User: The target is a DUF2845 domain-containing protein from Gammaproteobacteria.

Target sequence: MRYTLALPLLLVAGPLPAQTLETPGYRIEIIEQCEEGTVGCDNVLYRGTSKKSGNTLELKGRQLMRLCADGVTPCQALGYEFNNGDTRYVVGEDGHLSVTRGERTLVDQQGEWR

Starting nanobody, numbered sequentially: QVQLQESGGGLVQAGGSLRLSCAASGRNSSLRMMGWFRQAPGKEREFVTAIIDVLGVANYADSVKGRFTISRDNAKNTAYLQMNSLKPEDTAVYYCAGEDYSSTSVYAEYDYWGQGTQVTVSS

Advisor: All structures and binding outcomes here are computed predictions, not measurements.

User: What does changing the binder's I to L at position 52, in CDR2, do?

Advisor: Predicted affinity rises, making this the best design so far. I52 grazes target L64 and M65, while L52 grazes M65 and L78. Binder V57 gains packing on target R66, but binder N59 loses a hydrogen bond to target L67's backbone. These contacts don't clearly explain the gain.

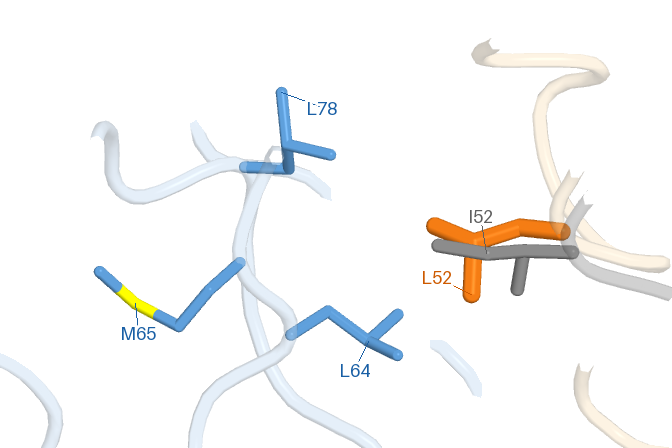
I to L at position 52, with the old side chain gray, the new one orange, and target L64, M65 and L78 blue. These views use one predicted model apiece and draw its polar contacts as dashes; the text counts only contacts that most of the models share.

User: Building on that, what about V to A at position 54 and A to Y at position 58?

Advisor: The pair scores below the best design so far. Both positions keep their contacts, with target V90 and R66 respectively. However, binder N59 loses its hold on target L67 and C68, and framework F47 leaves target A69, which may account for the loss.

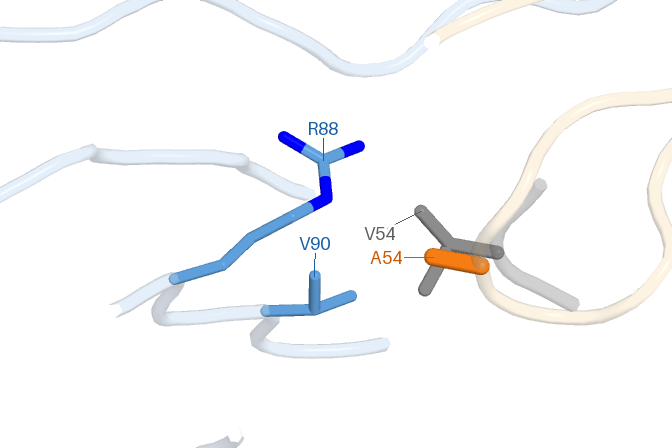
V to A at position 54, with target R88 and V90.

User: And R to K at position 32, in CDR1?

Advisor: Predicted affinity falls sharply. Lysine keeps the salt bridge to target E81 but loses arginine's packing against target R62. Positive charge alone seems insufficient, and arginine's flat tip may matter.

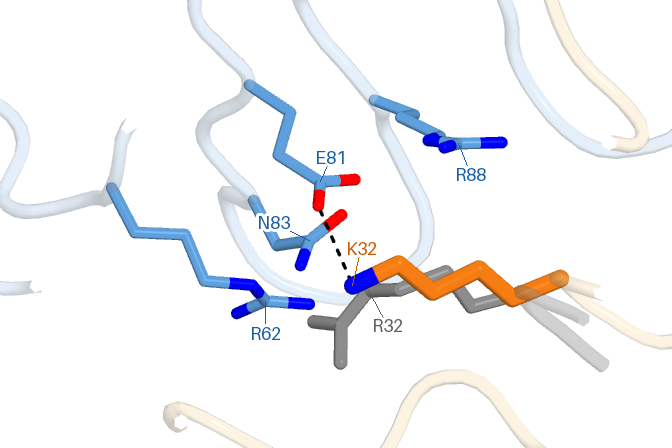
R to K at position 32, with target R62, E81, N83 and R88.

User: How does A to G at position 108, in CDR3, fare?

Advisor: It brings a large predicted loss, with no reliable binding pose. A108 packs against target L67 and V72 and forms a backbone hydrogen bond with V72. Glycine removes the methyl group and probably loosens that backbone.

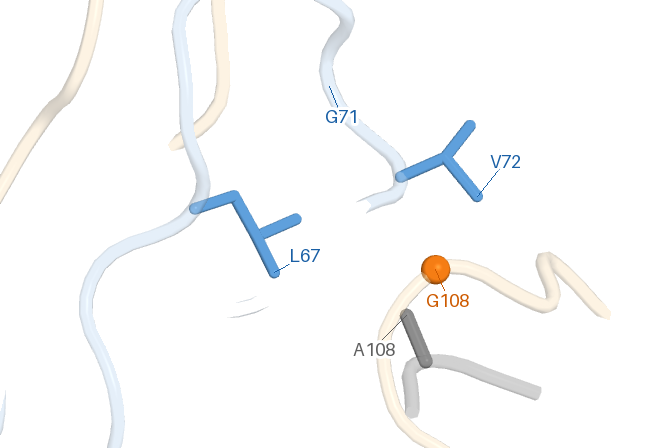
A to G at position 108, with target L67, G71 and V72.

User: What about R to D at position 32?

Advisor: The modelled interaction gets much weaker, and the binder's placement becomes uncertain. Aspartate is short and would likely repel target E81, arginine's salt-bridge partner.

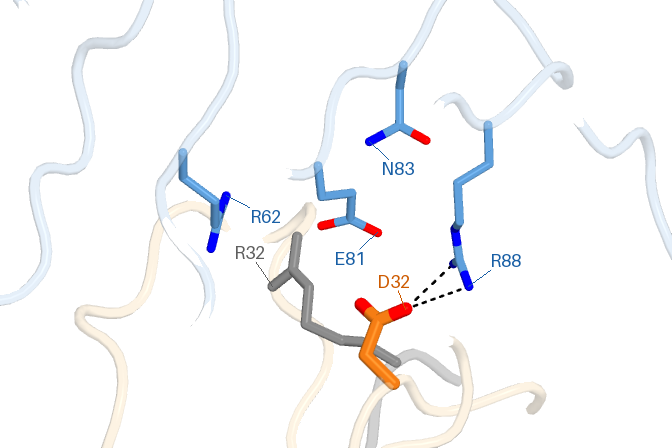
R to D at position 32, with target R62, E81, N83 and R88.

User: Suppose we combine R to N at position 32, V to D at position 54 and S to P at position 105.

Advisor: That scores far below the best design so far, without a dependable pose. Any of them could contribute: N32 lacks the charge to pair with target E81, D54 puts charge near target V90, and proline could disturb the backbone hydrogen bond to target R62.

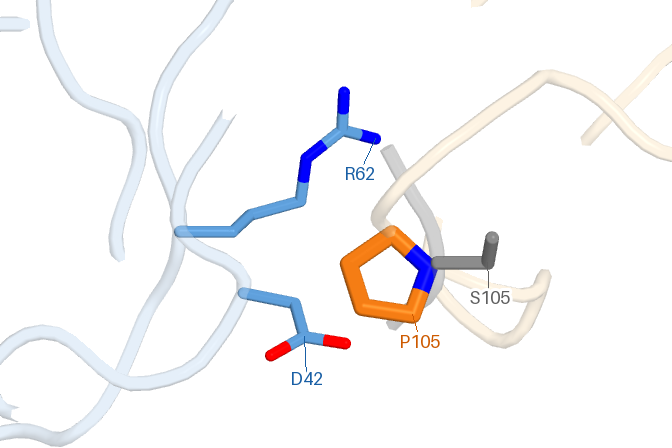
S to P at position 105, laid onto the earlier pose, with target D42 and R62.

User: What happens with D to I at position 53?

Advisor: Predicted affinity falls. The salt bridge to target R88 disappears, and I53 finds no lasting partner. Binder V54 now packs on R88 and binder Y101 hydrogen-bonds to target N83, apparently without compensating.

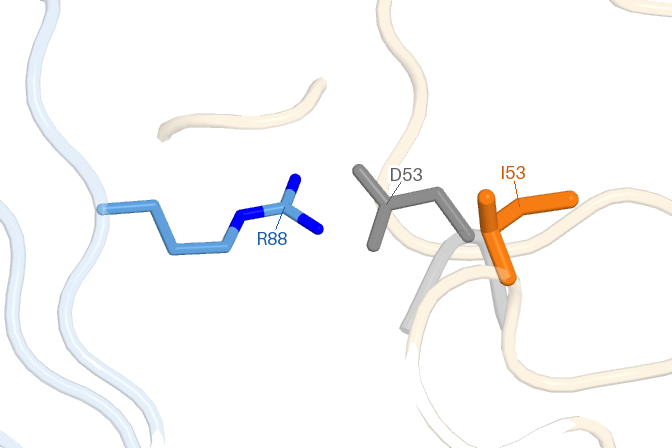
D to I at position 53, with target R88.

User: And L to F at position 55 with Y to R at position 107?

Advisor: This is a predicted gain, and both changes carry forward. L55 only brushes target L78, whereas F55 settles against L64, L78, V90 and G92. Binder R107 keeps target V72 but gives up tyrosine's packing on T73 and P74. The ring's better coverage of a hydrophobic patch is the likelier cause, though neither change is tested alone.

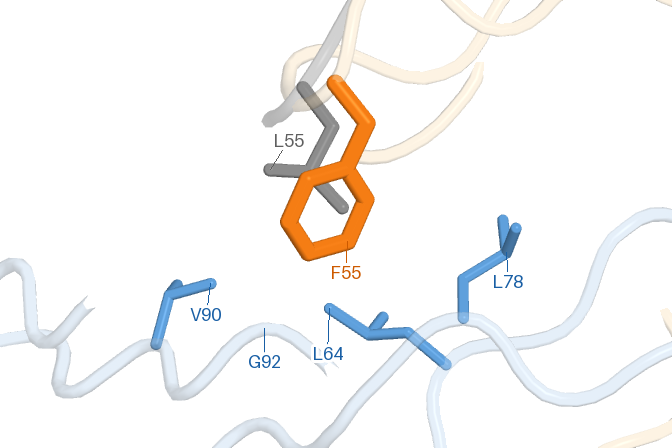
L to F at position 55, with target L64, L78, V90 and G92.

User: What about M to G at position 33 and Y to H at position 110?

Advisor: The modelled interaction gets much weaker. G33 loses methionine's contact with target L67. H110 keeps the hydrogen bond to target G71's backbone but no longer packs there. Either loss could matter.

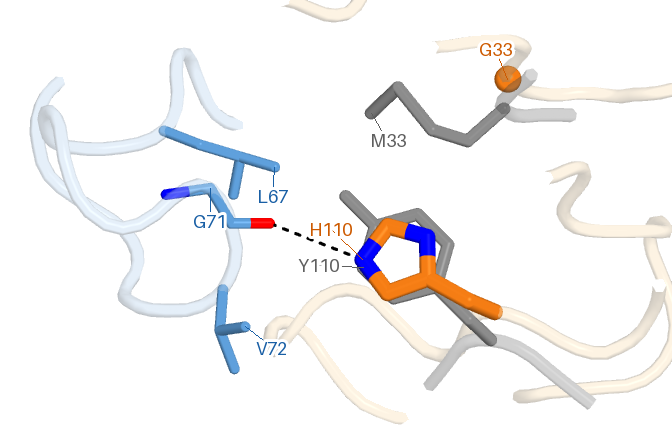
Y to H at position 110 and M to G at position 33, with target L67, G71 and V72.

User: How about M to S at position 33, G to N at position 56 and Y to I at position 101?

Advisor: This round gives a predicted loss. S33 no longer reaches target L67, position 56 still has no stable contact, and I101 packs on target R88 as tyrosine does. Binder V106 also loses target M65 and P74. Uncovering L67 is again a plausible cost.

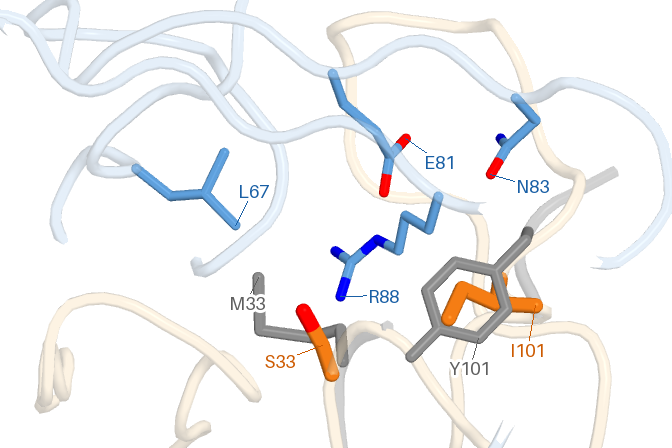
Y to I at position 101 and M to S at position 33, with target L67, E81, N83 and R88.

User: And V to A at position 106 with R to G at position 107?

Advisor: Predicted affinity falls steeply. Binder V106 rests on target G40, D42, M65 and P74, but alanine retains only G40. Binder G107 merely skims target V72, where arginine packs. Smaller side chains seem to leave this surface underfilled.

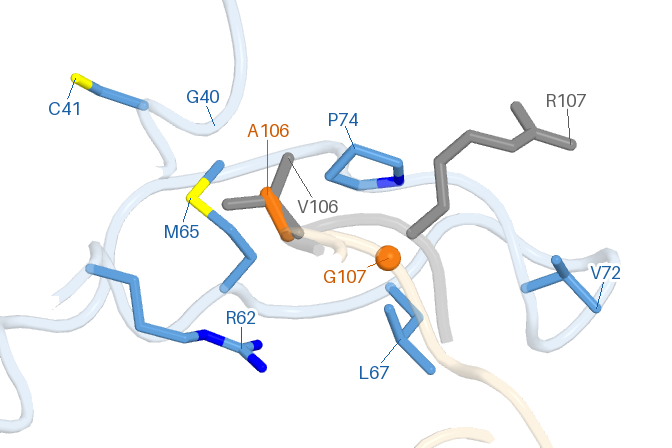
V to A at position 106 and R to G at position 107, with target G40, M65, V72 and P74 among those drawn.

User: What does V to D at position 54 do alone?

Advisor: It causes a large predicted loss. Valine lightly touches target L64, R88 and V90, while aspartate holds no contact. The pose shifts, and binder D53 loses its salt bridge to target R88. Charge is probably unwelcome beside this hydrophobic patch.

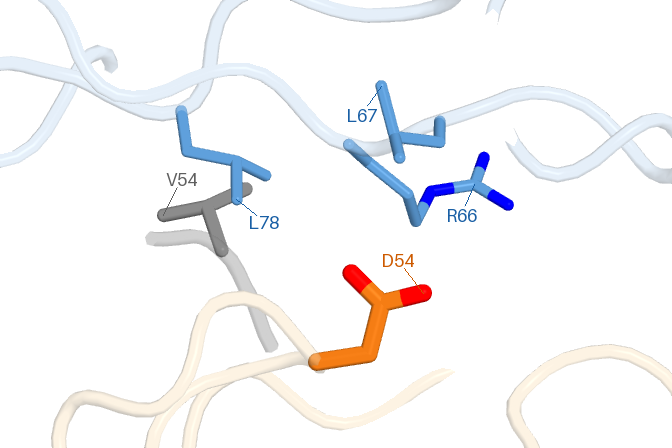
V to D at position 54, the old binder laid onto the new pose, with target R66, L67 and L78.

User: What about M to H at position 33, S to G at position 105 and V to I at position 106?

Advisor: Predicted affinity holds about level, so these are not kept. H33 still covers target L67, G105 keeps the backbone hydrogen bond to target R62, and I106 retains target G40, M65 and P74, though not D42. The main contacts survive, which may explain the tolerance.

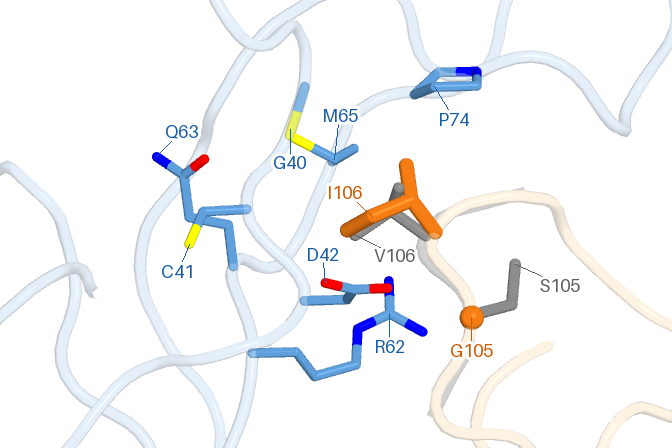
V to I at position 106 and S to G at position 105, with target G40, R62, M65 and P74 among those drawn.

User: And L to S at position 52, V to G at position 54 and T to S at position 104?

Advisor: Together they score far below the best design so far. S52 loses light contact with target L64 and L78, and G54 with target L64 and V90. Position 104 still grazes target D42 and R62, so the lost hydrophobic bulk in CDR2 is the likelier cause.

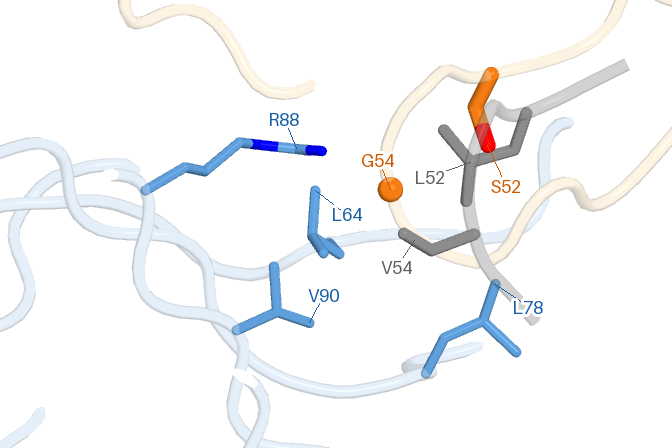
V to G at position 54 and L to S at position 52, with target L64, L78, R88 and V90.

User: How do N to L at position 59 and S to D at position 103 fare?

Advisor: The modelled interaction weakens greatly, and no trustworthy pose emerges. Leucine cannot make asparagine's side-chain hydrogen bond to target C68's backbone. S103 only brushes target R62, but aspartate's effect there can't be separated out.

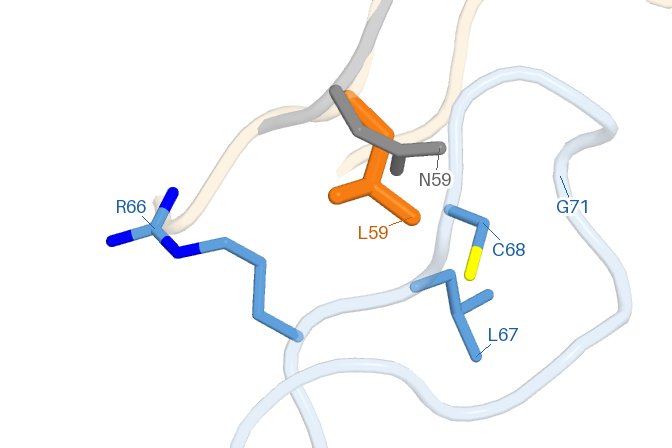
N to L at position 59, laid onto the earlier pose, with target R66, L67, C68 and G71.

User: What about D to S at position 100 with Y to I at position 101?

Advisor: Predicted affinity is essentially unchanged, and neither is kept. Position 100 stays out of steady contact, and I101 preserves packing on target R88. Binder V106 again loses target M65 and P74, at no evident net cost.

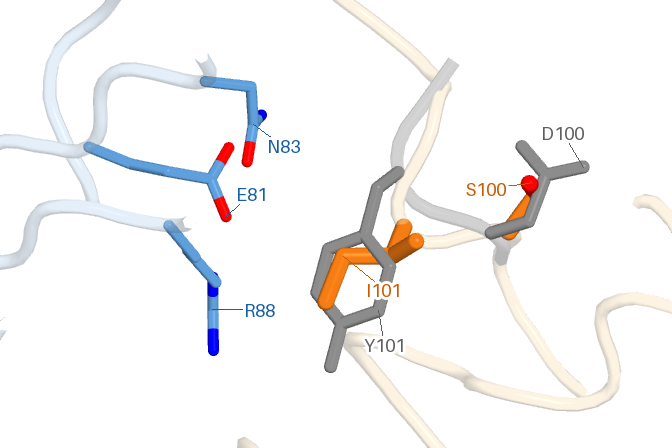
Y to I at position 101 and D to S at position 100, with target E81, N83 and R88.

User: And N to T at position 28, D to I at position 53 and Y to I at position 101?

Advisor: Predicted affinity rises, and all three carry forward. T28 newly grazes target E103, and I101 packs on target E81 as well as R88, although I53 forfeits the R88 salt bridge. Binder S29 gains target G102, and binder R32 and L52 pack on target L64. Since I53 alone scores lower in an earlier design, its effect may depend on context; no single change can take the credit.

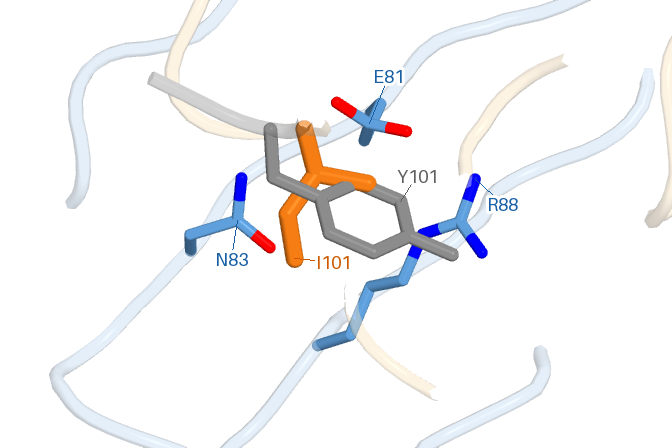
Y to I at position 101, with target E81, N83 and R88.

User: What about G to N at position 56 and I back to Y at position 101?

Advisor: The design scores about the same, so neither is adopted. N56, like glycine, has no lasting partner. Y101 keeps target R88 and trades E81 packing for a backbone hydrogen bond to N83, suggesting either side chain serves.

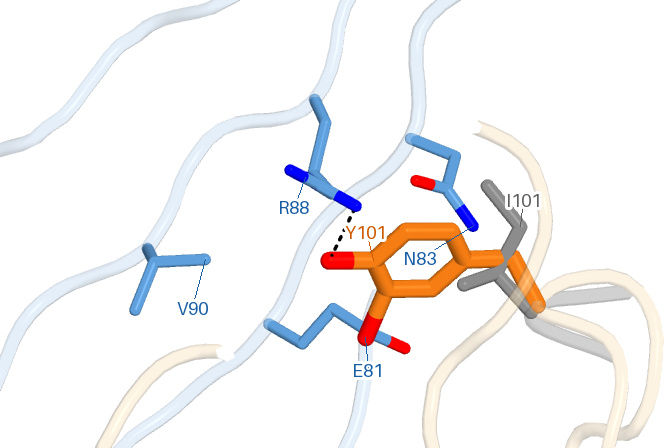
I to Y at position 101, with target E81, N83, R88 and V90.

User: And L to W at position 52?

Advisor: Predicted affinity falls a long way. Tryptophan keeps leucine's contact with target L64, adds M65 and L78, and hydrogen-bonds to M65's backbone. Yet binder R32 loses packing on target R62 and L64, and binder V106 loses R62. The bulky ring may displace more valuable contacts.

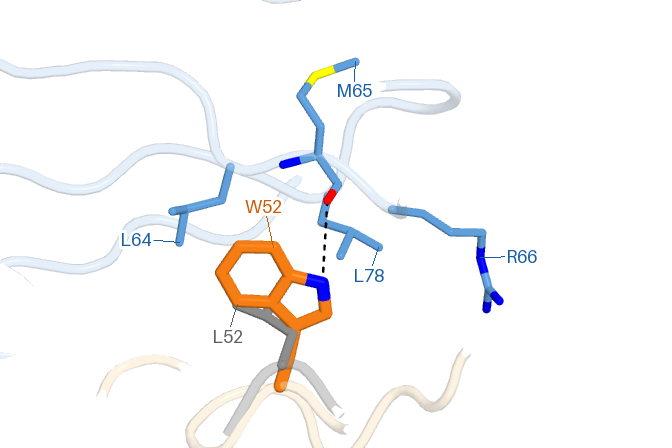
L to W at position 52, with target L64, M65, R66 and L78.

User: Which design is best overall, and what does this target want?

Advisor: The best carries T28, L52, I53, F55, I101 and R107. Its predicted affinity is far above the starting design's, and its modelled interface is confident.

Final sequence: QVQLQESGGGLVQAGGSLRLSCAASGRTSSLRMMGWFRQAPGKEREFVTAILIVFGVANYADSVKGRFTISRDNAKNTAYLQMNSLKPEDTAVYYCAGEDISSTSVRAEYDYWGQGTQVTVSS

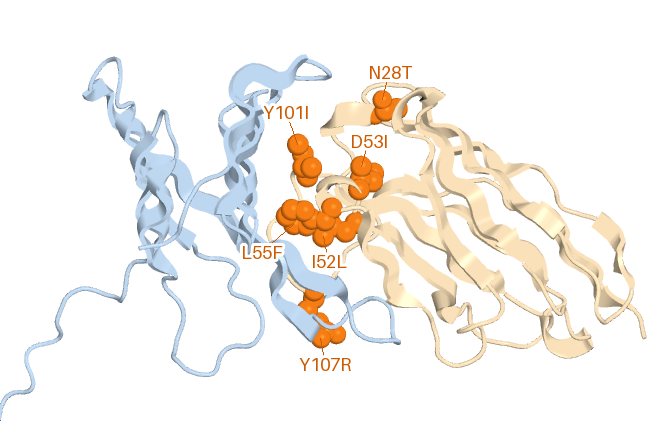
The final complex, with the target pale blue, the binder pale orange and side chains that differ from the start as orange spheres.

The predictions favor hydrophobic CDR2 side chains over target L64, L78 and V90: a medium-sized leucine at binder position 52, valine at 54 and phenylalanine at 55. They favor arginine at binder position 32, pairing with target E81 and packing against R62.

Along the target's L67 to P74 stretch, they favor binder A108 with its backbone bond to target V72, hydrogen bonds from binder N59 and Y110, and enough bulk at position 33 to reach target L67. Binder position 106 suits valine or isoleucine, and 101 suits isoleucine or tyrosine against target R88.

The predictions argue against replacing binder R32, even with lysine, and against aspartate at 54, tryptophan at 52, glycine at 108, or shrinking several packing side chains together.